# Nanobody edits at the cysteine loop of a glutaredoxin domain

A cysteine sits in a loop at the heart of this site, with phenylalanines nearby and a pair of helical lysines to one side. It belongs to a glutaredoxin domain-containing protein from Spirochaetota, here the target of a 124-residue nanobody. Every structure and binding outcome below was computed, and none was measured.

Target sequence: MSMIEKLSFETVAGGKTDPAITVYALSTCGFCKRAMTFLETNGYAYRFIHVDKIGLDTKNEVKKELKERYKTDIAFPFVTVGENDYLVGFIEADWKRTLGL

Starting nanobody: EVQLVESGGGVVQPGRSLRLSCAASGFTFSDADMHWVRQAPGKGLEWIGYIYDEGNTEYNPSLKSLVTISRDDSTNTLYLQMNSLRAEDTAIYYCAKQRGGYSSDDPLKVLDYWGKGTLVTVSS

The predicted pose of the binder on its target:
Amino acid sequence: MSMIEKLSFETVAGGKTDPAITVYALSTCGFCKRAMTFLETNGYAYRFIHVDKIGLDTKNEVKKELKERYKTDIAFPFVTVGENDYLVGFIEADWKRTLGL
Amino acid sequence: EVQLVESGGGVVQPGRSLRLSCAASGFTFSDADMHWVRQAPGKGLEWIGYIYDEGNTEYNPSLKSLVTISRDDSTNTLYLQMNSLRAEDTAIYYCAKQRGGYSSDDPLKVLDYWGKGTLVTVSS
């Protein structure tokens, strides 16, 4: 079982439940907050976790798993969209493109 | 051209307070996350904290009780208020701009423009 499967995510309700969206964030991160506000403003349901609050070893394992799966360096927010898409950081044009907005 | 110019440094007695300013130009200041960083003589860089809008700041936990960061978007100015200064607070204090879009669990990794710094010397 992967470390990500063991995590306790917080959920945010929204009318748009497809694609499934997961936000890996830092609790101290302005771009993470802007990204989550963007999702809420556009009506998306999502789940999130503050990886800075789950212990250093667990945070490092999550980052390692994400880096290995998506073959990219991890910066925050790191967001998975559906099964195969992801977004790194909050760059509004990239977000609109990936979400079909 | 991005420019960051710190001011307000100087010699100050222990226990006193000091307010540093950073004048910013060459970018949309209100869109930028802004940081303070310091470097004591012979030491590495120490991140102090940042502000991403007027009400939202984060601080290095070891410095949180000593510092307050604020900004005035109408004058493109970042501030650092330091209180109860000690000799170990002697350092060059830098204003820095965060690159857009990204944060890191190491905040020093996301700073793309730095000022030249202003020296604060805490001495009796």

Numbering is sequential along each chain and follows no antibody scheme. In the starting model, the nanobody's CDR3 ran across the site: G101 and S103 made backbone hydrogen bonds with target F90 and F76, respectively, and S103 rested on the cysteine, C29. Binder Y102 lay against target G89 and I91, and D105 paired with the lysines, K59 and K63. From CDR1, D33 met target F31 and R34, while Y50, Y52 and E58 of CDR2 lined the target stretch from T28 to K33.

## Round 1: D105R

Arginine replaced binder D105, which lay against target L26 and formed salt bridges with K59 and K63. The variant was predicted to bind far more weakly than the start. It had no reliable pose, probably because a positive side chain now faced the lysines.

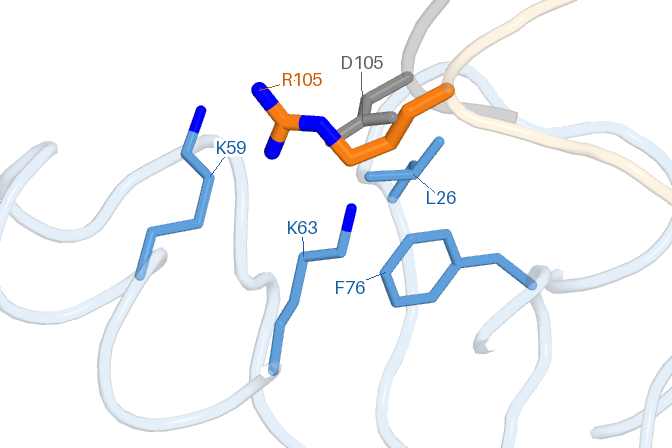
D105R near target L26, K59, K63 and F76, with the old side chain gray, the new one orange and target residues blue. In every panel, a dashed line is a polar contact in that particular model; some don't hold up in repeat predictions, and the text doesn't count them.

## Round 2: G101L

Binder G101, whose backbone bonded to that of target F90, became leucine. The predicted effect was negative, and the nanobody could not be placed with confidence. Such a close approach between backbones may leave little room for a side chain.

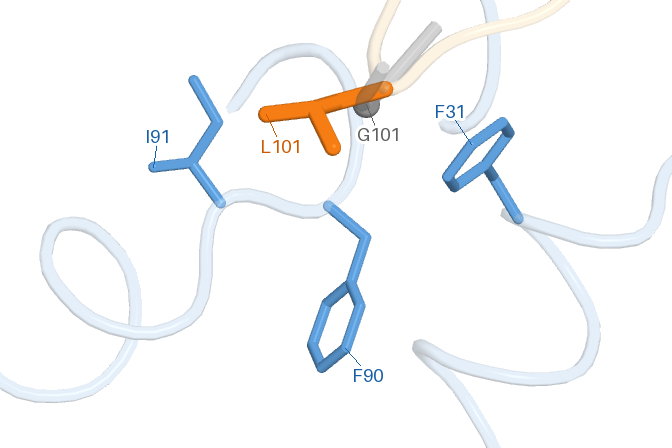
G101L beside target F31, F90 and I91.

## Round 3: D105Q

This edit put a neutral glutamine in place of the aspartate that bridged target K59 and K63. Predicted binding weakened, though less than with arginine, and no dependable pose emerged. Polarity alone apparently could not substitute for the negative charge.

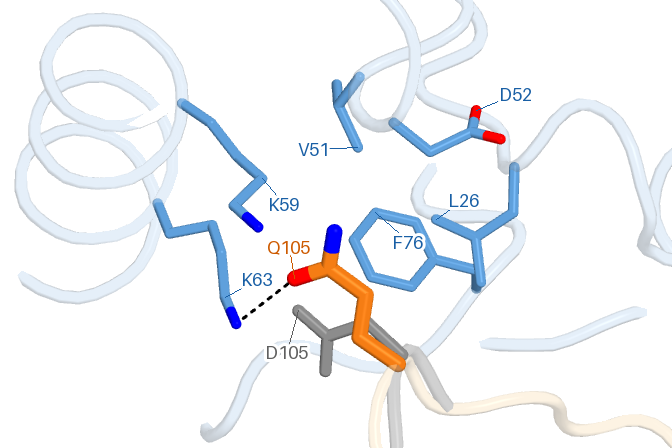
D105Q among target L26, V51, D52, K59, K63 and F76.

## Round 4: R99A

R99 of CDR3, which only grazed target F31, was trimmed to alanine. Predicted binding was essentially unchanged, and the edit was not kept. Alanine grazed F31 too, although binder D105 lost its packing on target L26. The long arginine seemed to contribute little to the interface.

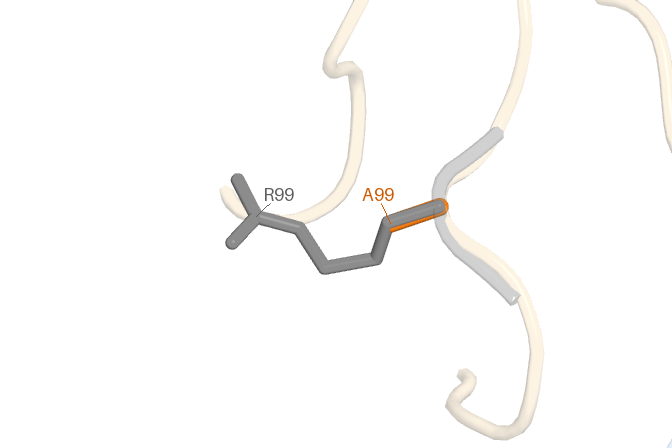
R99A, with no target residue near enough to be drawn.

## Round 5: Y52F

Binder Y52 rested against target G30 and K33, and phenylalanine removed its hydroxyl. The predicted effect was neutral, so the start remained the working design. The ring kept G30 but lost K33, and binder Y50 lost its hydrogen bond to the G30 backbone. The hydroxyl therefore looked dispensable here.

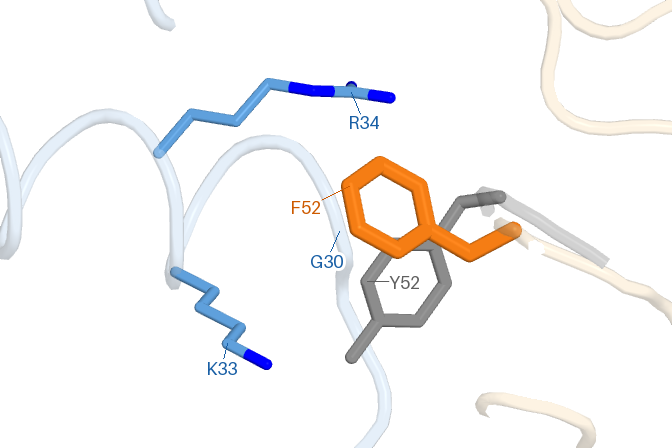
Y52F next to target G30, K33 and R34.

## Round 6: S104H

Histidine replaced S104 of CDR3, which brushed target L26 and F76. This variant was predicted to bind more tightly and became the working design. H104 kept those light contacts and also reached target I74, while binder Y52 stopped packing against K33. The ring may have filled some spare space, but such faint contacts do not clearly explain the gain.

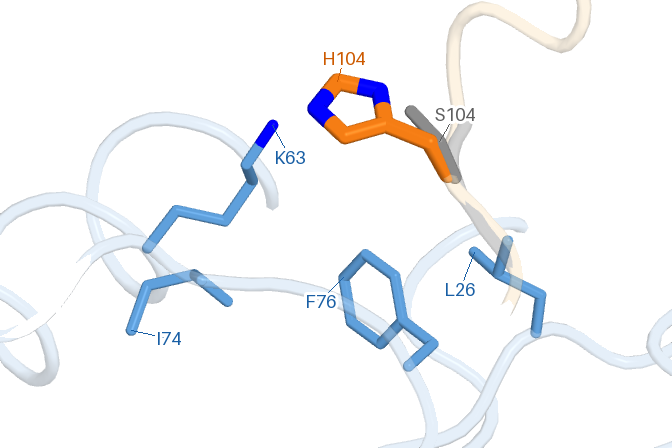
S104H with target L26, K63, I74 and F76.

## Round 7: G100D

Binder G100, in glancing contact with target F31, became aspartate. The predicted effect was positive, and the edit was carried forward with S104H. D100 lightly touched F31 and I91; elsewhere, binder S103 settled against target F76 and Y52 regained K33. With no salt bridge to the new carboxylate, a plausible reading is that replacing a flexible glycine steadied CDR3.

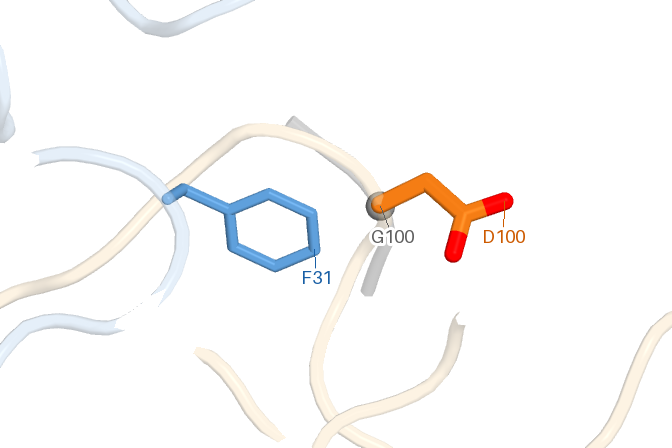
G100D beside target F31.

## Round 8: D31S

Serine replaced the binder's D31, a CDR1 residue at the fringe of target F31 and R34. Predicted binding stayed about level, and the working design kept its aspartate. Serine skimmed only R34, while binder D105 gained packing on target K63 and Y52 lost it on K33. This peripheral charge appeared to matter little.

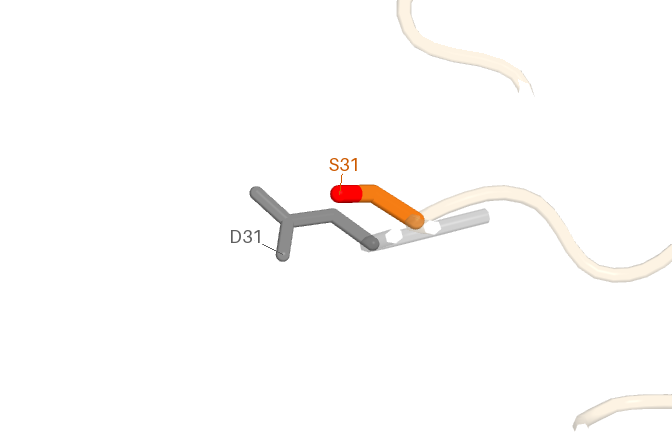
D31S, with no target residue within drawing distance.

## Round 9: Y52D

In the working design, Y52 lay on target G30 and K33 and hydrogen-bonded to K33. With aspartate there, the nanobody was predicted to bind much more weakly. D52 held no consistent target contact, and binder S103 lost its packing against F76. Despite the positive target residues nearby, aspartate was probably too short to replace the ring's contacts in this pose.

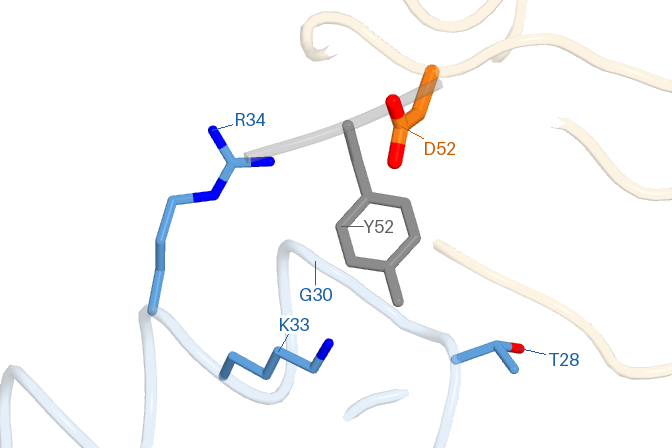
Y52D near target T28, G30, K33 and R34.

## Round 10: G101V

Valine took the place of binder G101, the backbone partner of target F90. The predicted effect was strongly negative, with no trustworthy pose. As with leucine, the side chain may have crowded the backbone pairing, or the loop may need a conformation that glycine adopts more easily.

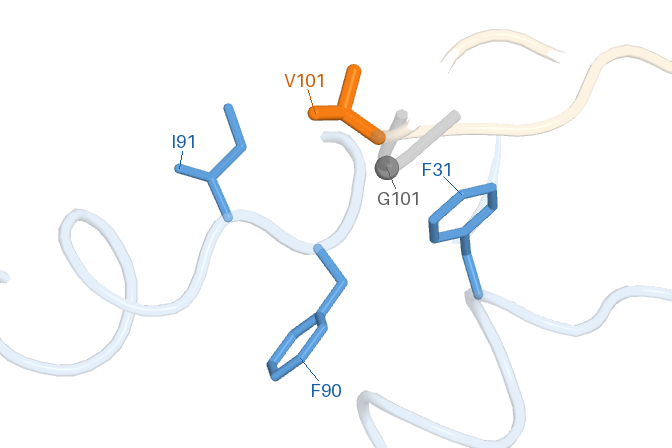
G101V with target F31, F90 and I91.

## Round 11: H104Y

Binder H104, then in light contact with target L26, K63, I74 and F76, became tyrosine. Predicted binding fell sharply. Tyrosine packed against target A75, but the neighbouring S103 no longer packed against F76. The larger ring may have made its new contact by shifting the loop out of a better fit.

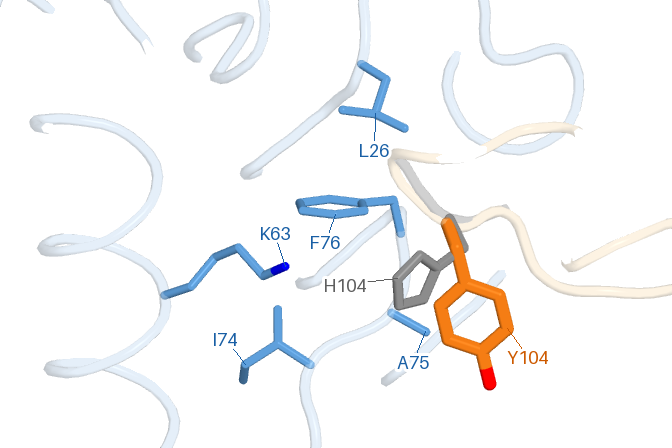
H104Y among target L26, K63, I74, A75 and F76.

## Round 12: D100Y

Tyrosine replaced binder D100, which just reached target F31 and I91. The variant was predicted to bind far more weakly and had no convincing placement. Although those neighbours are hydrophobic, the space between them and CDR3 may be too tight for an aromatic ring.

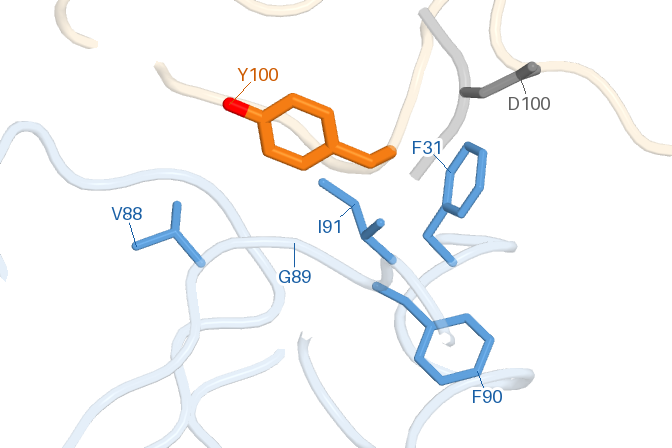
D100Y near target F31, V88, G89, F90 and I91.

## Round 13: Y52S

Binder Y52, with its contacts to target G30 and K33, was shortened to serine. The predicted effect was negative. Serine found no lasting partner, binder D33 lost its salt bridge to target R34, and D105 came off L26. New contacts from binder H104 to target I74 and A75, and D105 packing on K63, did not compensate. Taken with the phenylalanine and aspartate variants, this suggested that the working design relied on a ring at 52.

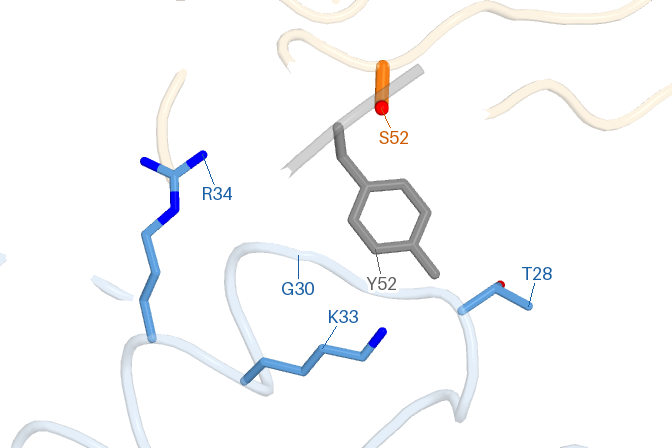
Y52S beside target T28, G30, K33 and R34.

## Round 14: S103V

Binder S103 sat against target C29 and F76 and shared a backbone hydrogen bond with F76. Changing it to valine made predicted binding much weaker and left the pose unresolved. A branched side chain probably did not fit so close to the cysteine, though loss of the hydroxyl could also have mattered.

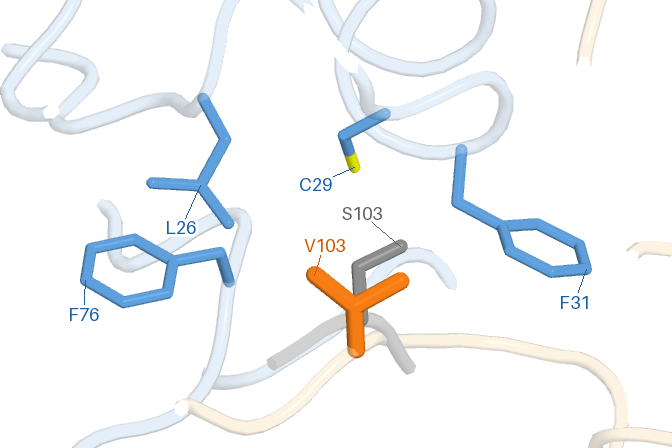
S103V with target L26, C29, F31 and F76.

## Round 15: D33N/Y52D/D100T/H104S

Four binder positions changed together. D33 had packed on target F31 and formed a salt bridge with R34, and Y52 had engaged G30 and K33. D100 had brushed F31 and I91, while H104 had skimmed L26, K63, I74 and F76. The combination was predicted to bind more tightly, and all four edits entered the working design.

N33 only grazed F31, D52 had no stable contact, and T100 and S104 touched the target lightly. Binder Y50 lost its hydrogen bond to target T28, E58 lost its packing there, and S103 lost its packing on F76. Meanwhile, binder Y102 gained target A75, and K109 came close to the like-charged target K63.

These contacts do not readily explain the gain, and no single edit can take the credit. Y52D alone had been strongly unfavourable, so its cost appears to depend on the surrounding sequence. Possibly the nanobody shifted to lean more on CDR3 and less on the ring at 52.

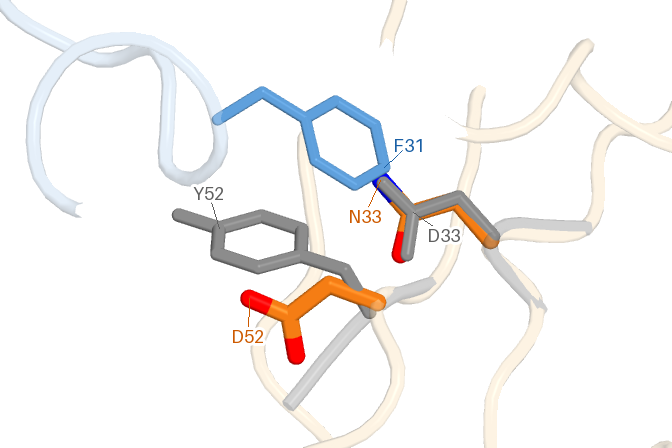
Y52D and D33N with target F31, the old binder laid onto the new pose.

## Round 16: Y50K

Binder Y50, by now only brushing target T28, became lysine. Predicted binding hardly moved, and the edit was left behind. Lysine made no persistent contact; binder T100 and D105 gained packing on target F31 and K63, respectively, while Y102 lost A75. Position 50 seemed to bear little load in this arrangement.

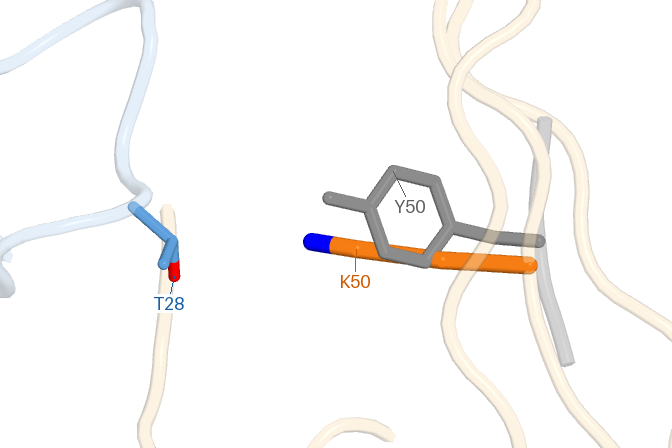
Y50K next to target T28.

## Round 17: Y102Q

Glutamine replaced binder Y102, which spread across target A75, V88, G89 and I91. The variant was predicted to bind more weakly. Only the A75 contact survived, suggesting that a narrow, polar side chain could not cover this largely nonpolar patch as the ring had.

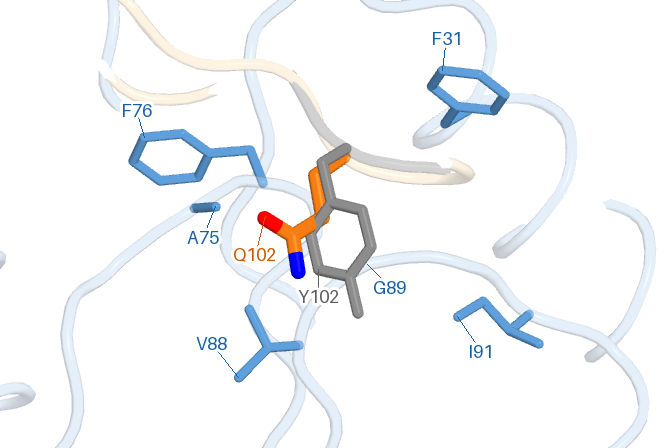
Y102Q among target F31, A75, F76, V88, G89 and I91.

## Round 18: D105W

Binder D105, packed against target K59 and salt-bridged to K59 and K63, became tryptophan. The predicted effect was strongly negative. The indole made broad contact with target L26, V51, K59, K63 and F76, but the salt bridges were gone. In keeping with the arginine and glutamine results, negative charge seemed worth more here than added surface.

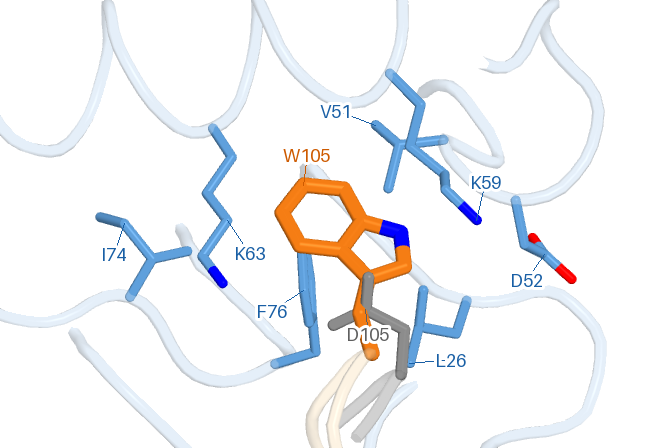
D105W with target L26, V51, D52, K59, K63, I74 and F76.

## Round 19: G101V

Valine was tried at binder position 101 in the newer working design, where glycine still paired with the backbone of target F90. The variant was predicted to bind far more weakly and gave no credible pose. The apparent need for glycine had outlasted the changes around it.

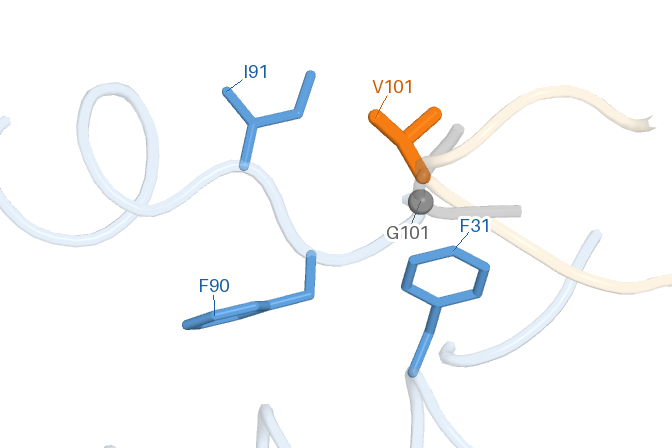
G101V alongside target F31, F90 and I91.

## The resulting design

The best design overall came from round 15 and was predicted to bind far more tightly than the start. Since position 104 had returned to serine, its net edits were D33N/Y52D/G100T.

Final nanobody: EVQLVESGGGVVQPGRSLRLSCAASGFTFSDANMHWVRQAPGKGLEWIGYIDDEGNTEYNPSLKSLVTISRDDSTNTLYLQMNSLRAEDTAIYYCAKQRTGYSSDDPLKVLDYWGKGTLVTVSS

Its interface was modelled with confidence and was dominated by CDR3. From CDR2, D53 formed a salt bridge with target R34. Binder K109 remained near target K63, a possible repulsion that no edit at 109 tested.

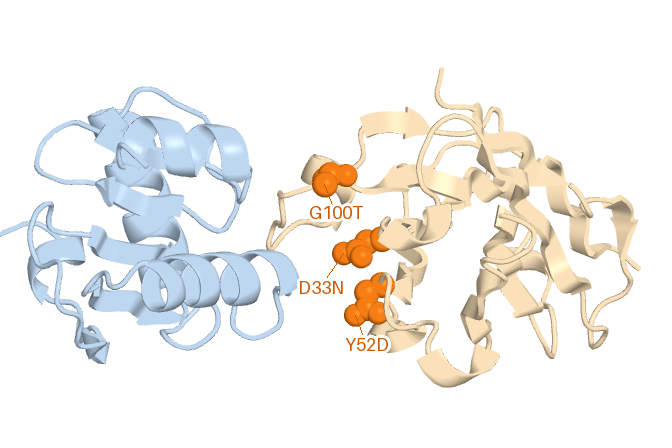
The whole final complex, with the target pale blue, the binder pale orange and side chains that differ from the start as orange spheres.

## What this target wants from a binder

The predictions favor a CDR3 that lies close enough to pair its backbone with target F90 and F76. Four binder positions carry that interface: glycine at 101, an aromatic tyrosine at 102 over target A75, V88, G89 and I91, a small serine at 103 against C29, and aspartate at 105 facing K59 and K63. The best model also gives target R34 an acidic partner in binder D53.

Around this core, the predictions favor modest side chains such as aspartate or threonine at binder position 100, and accept serine or histidine at 104. A ring at 52 was preferred when that position changed alone, but was dispensable in the combined variant. The edits tried at binder positions 31, 50 and 99 made little predicted difference.

The models argue against adding a side chain at 101, branching at 103, placing tyrosine at 100 or 104, or removing the ring at 102. They also disfavor giving up the negative charge at 105, even for a residue that touches more of the target.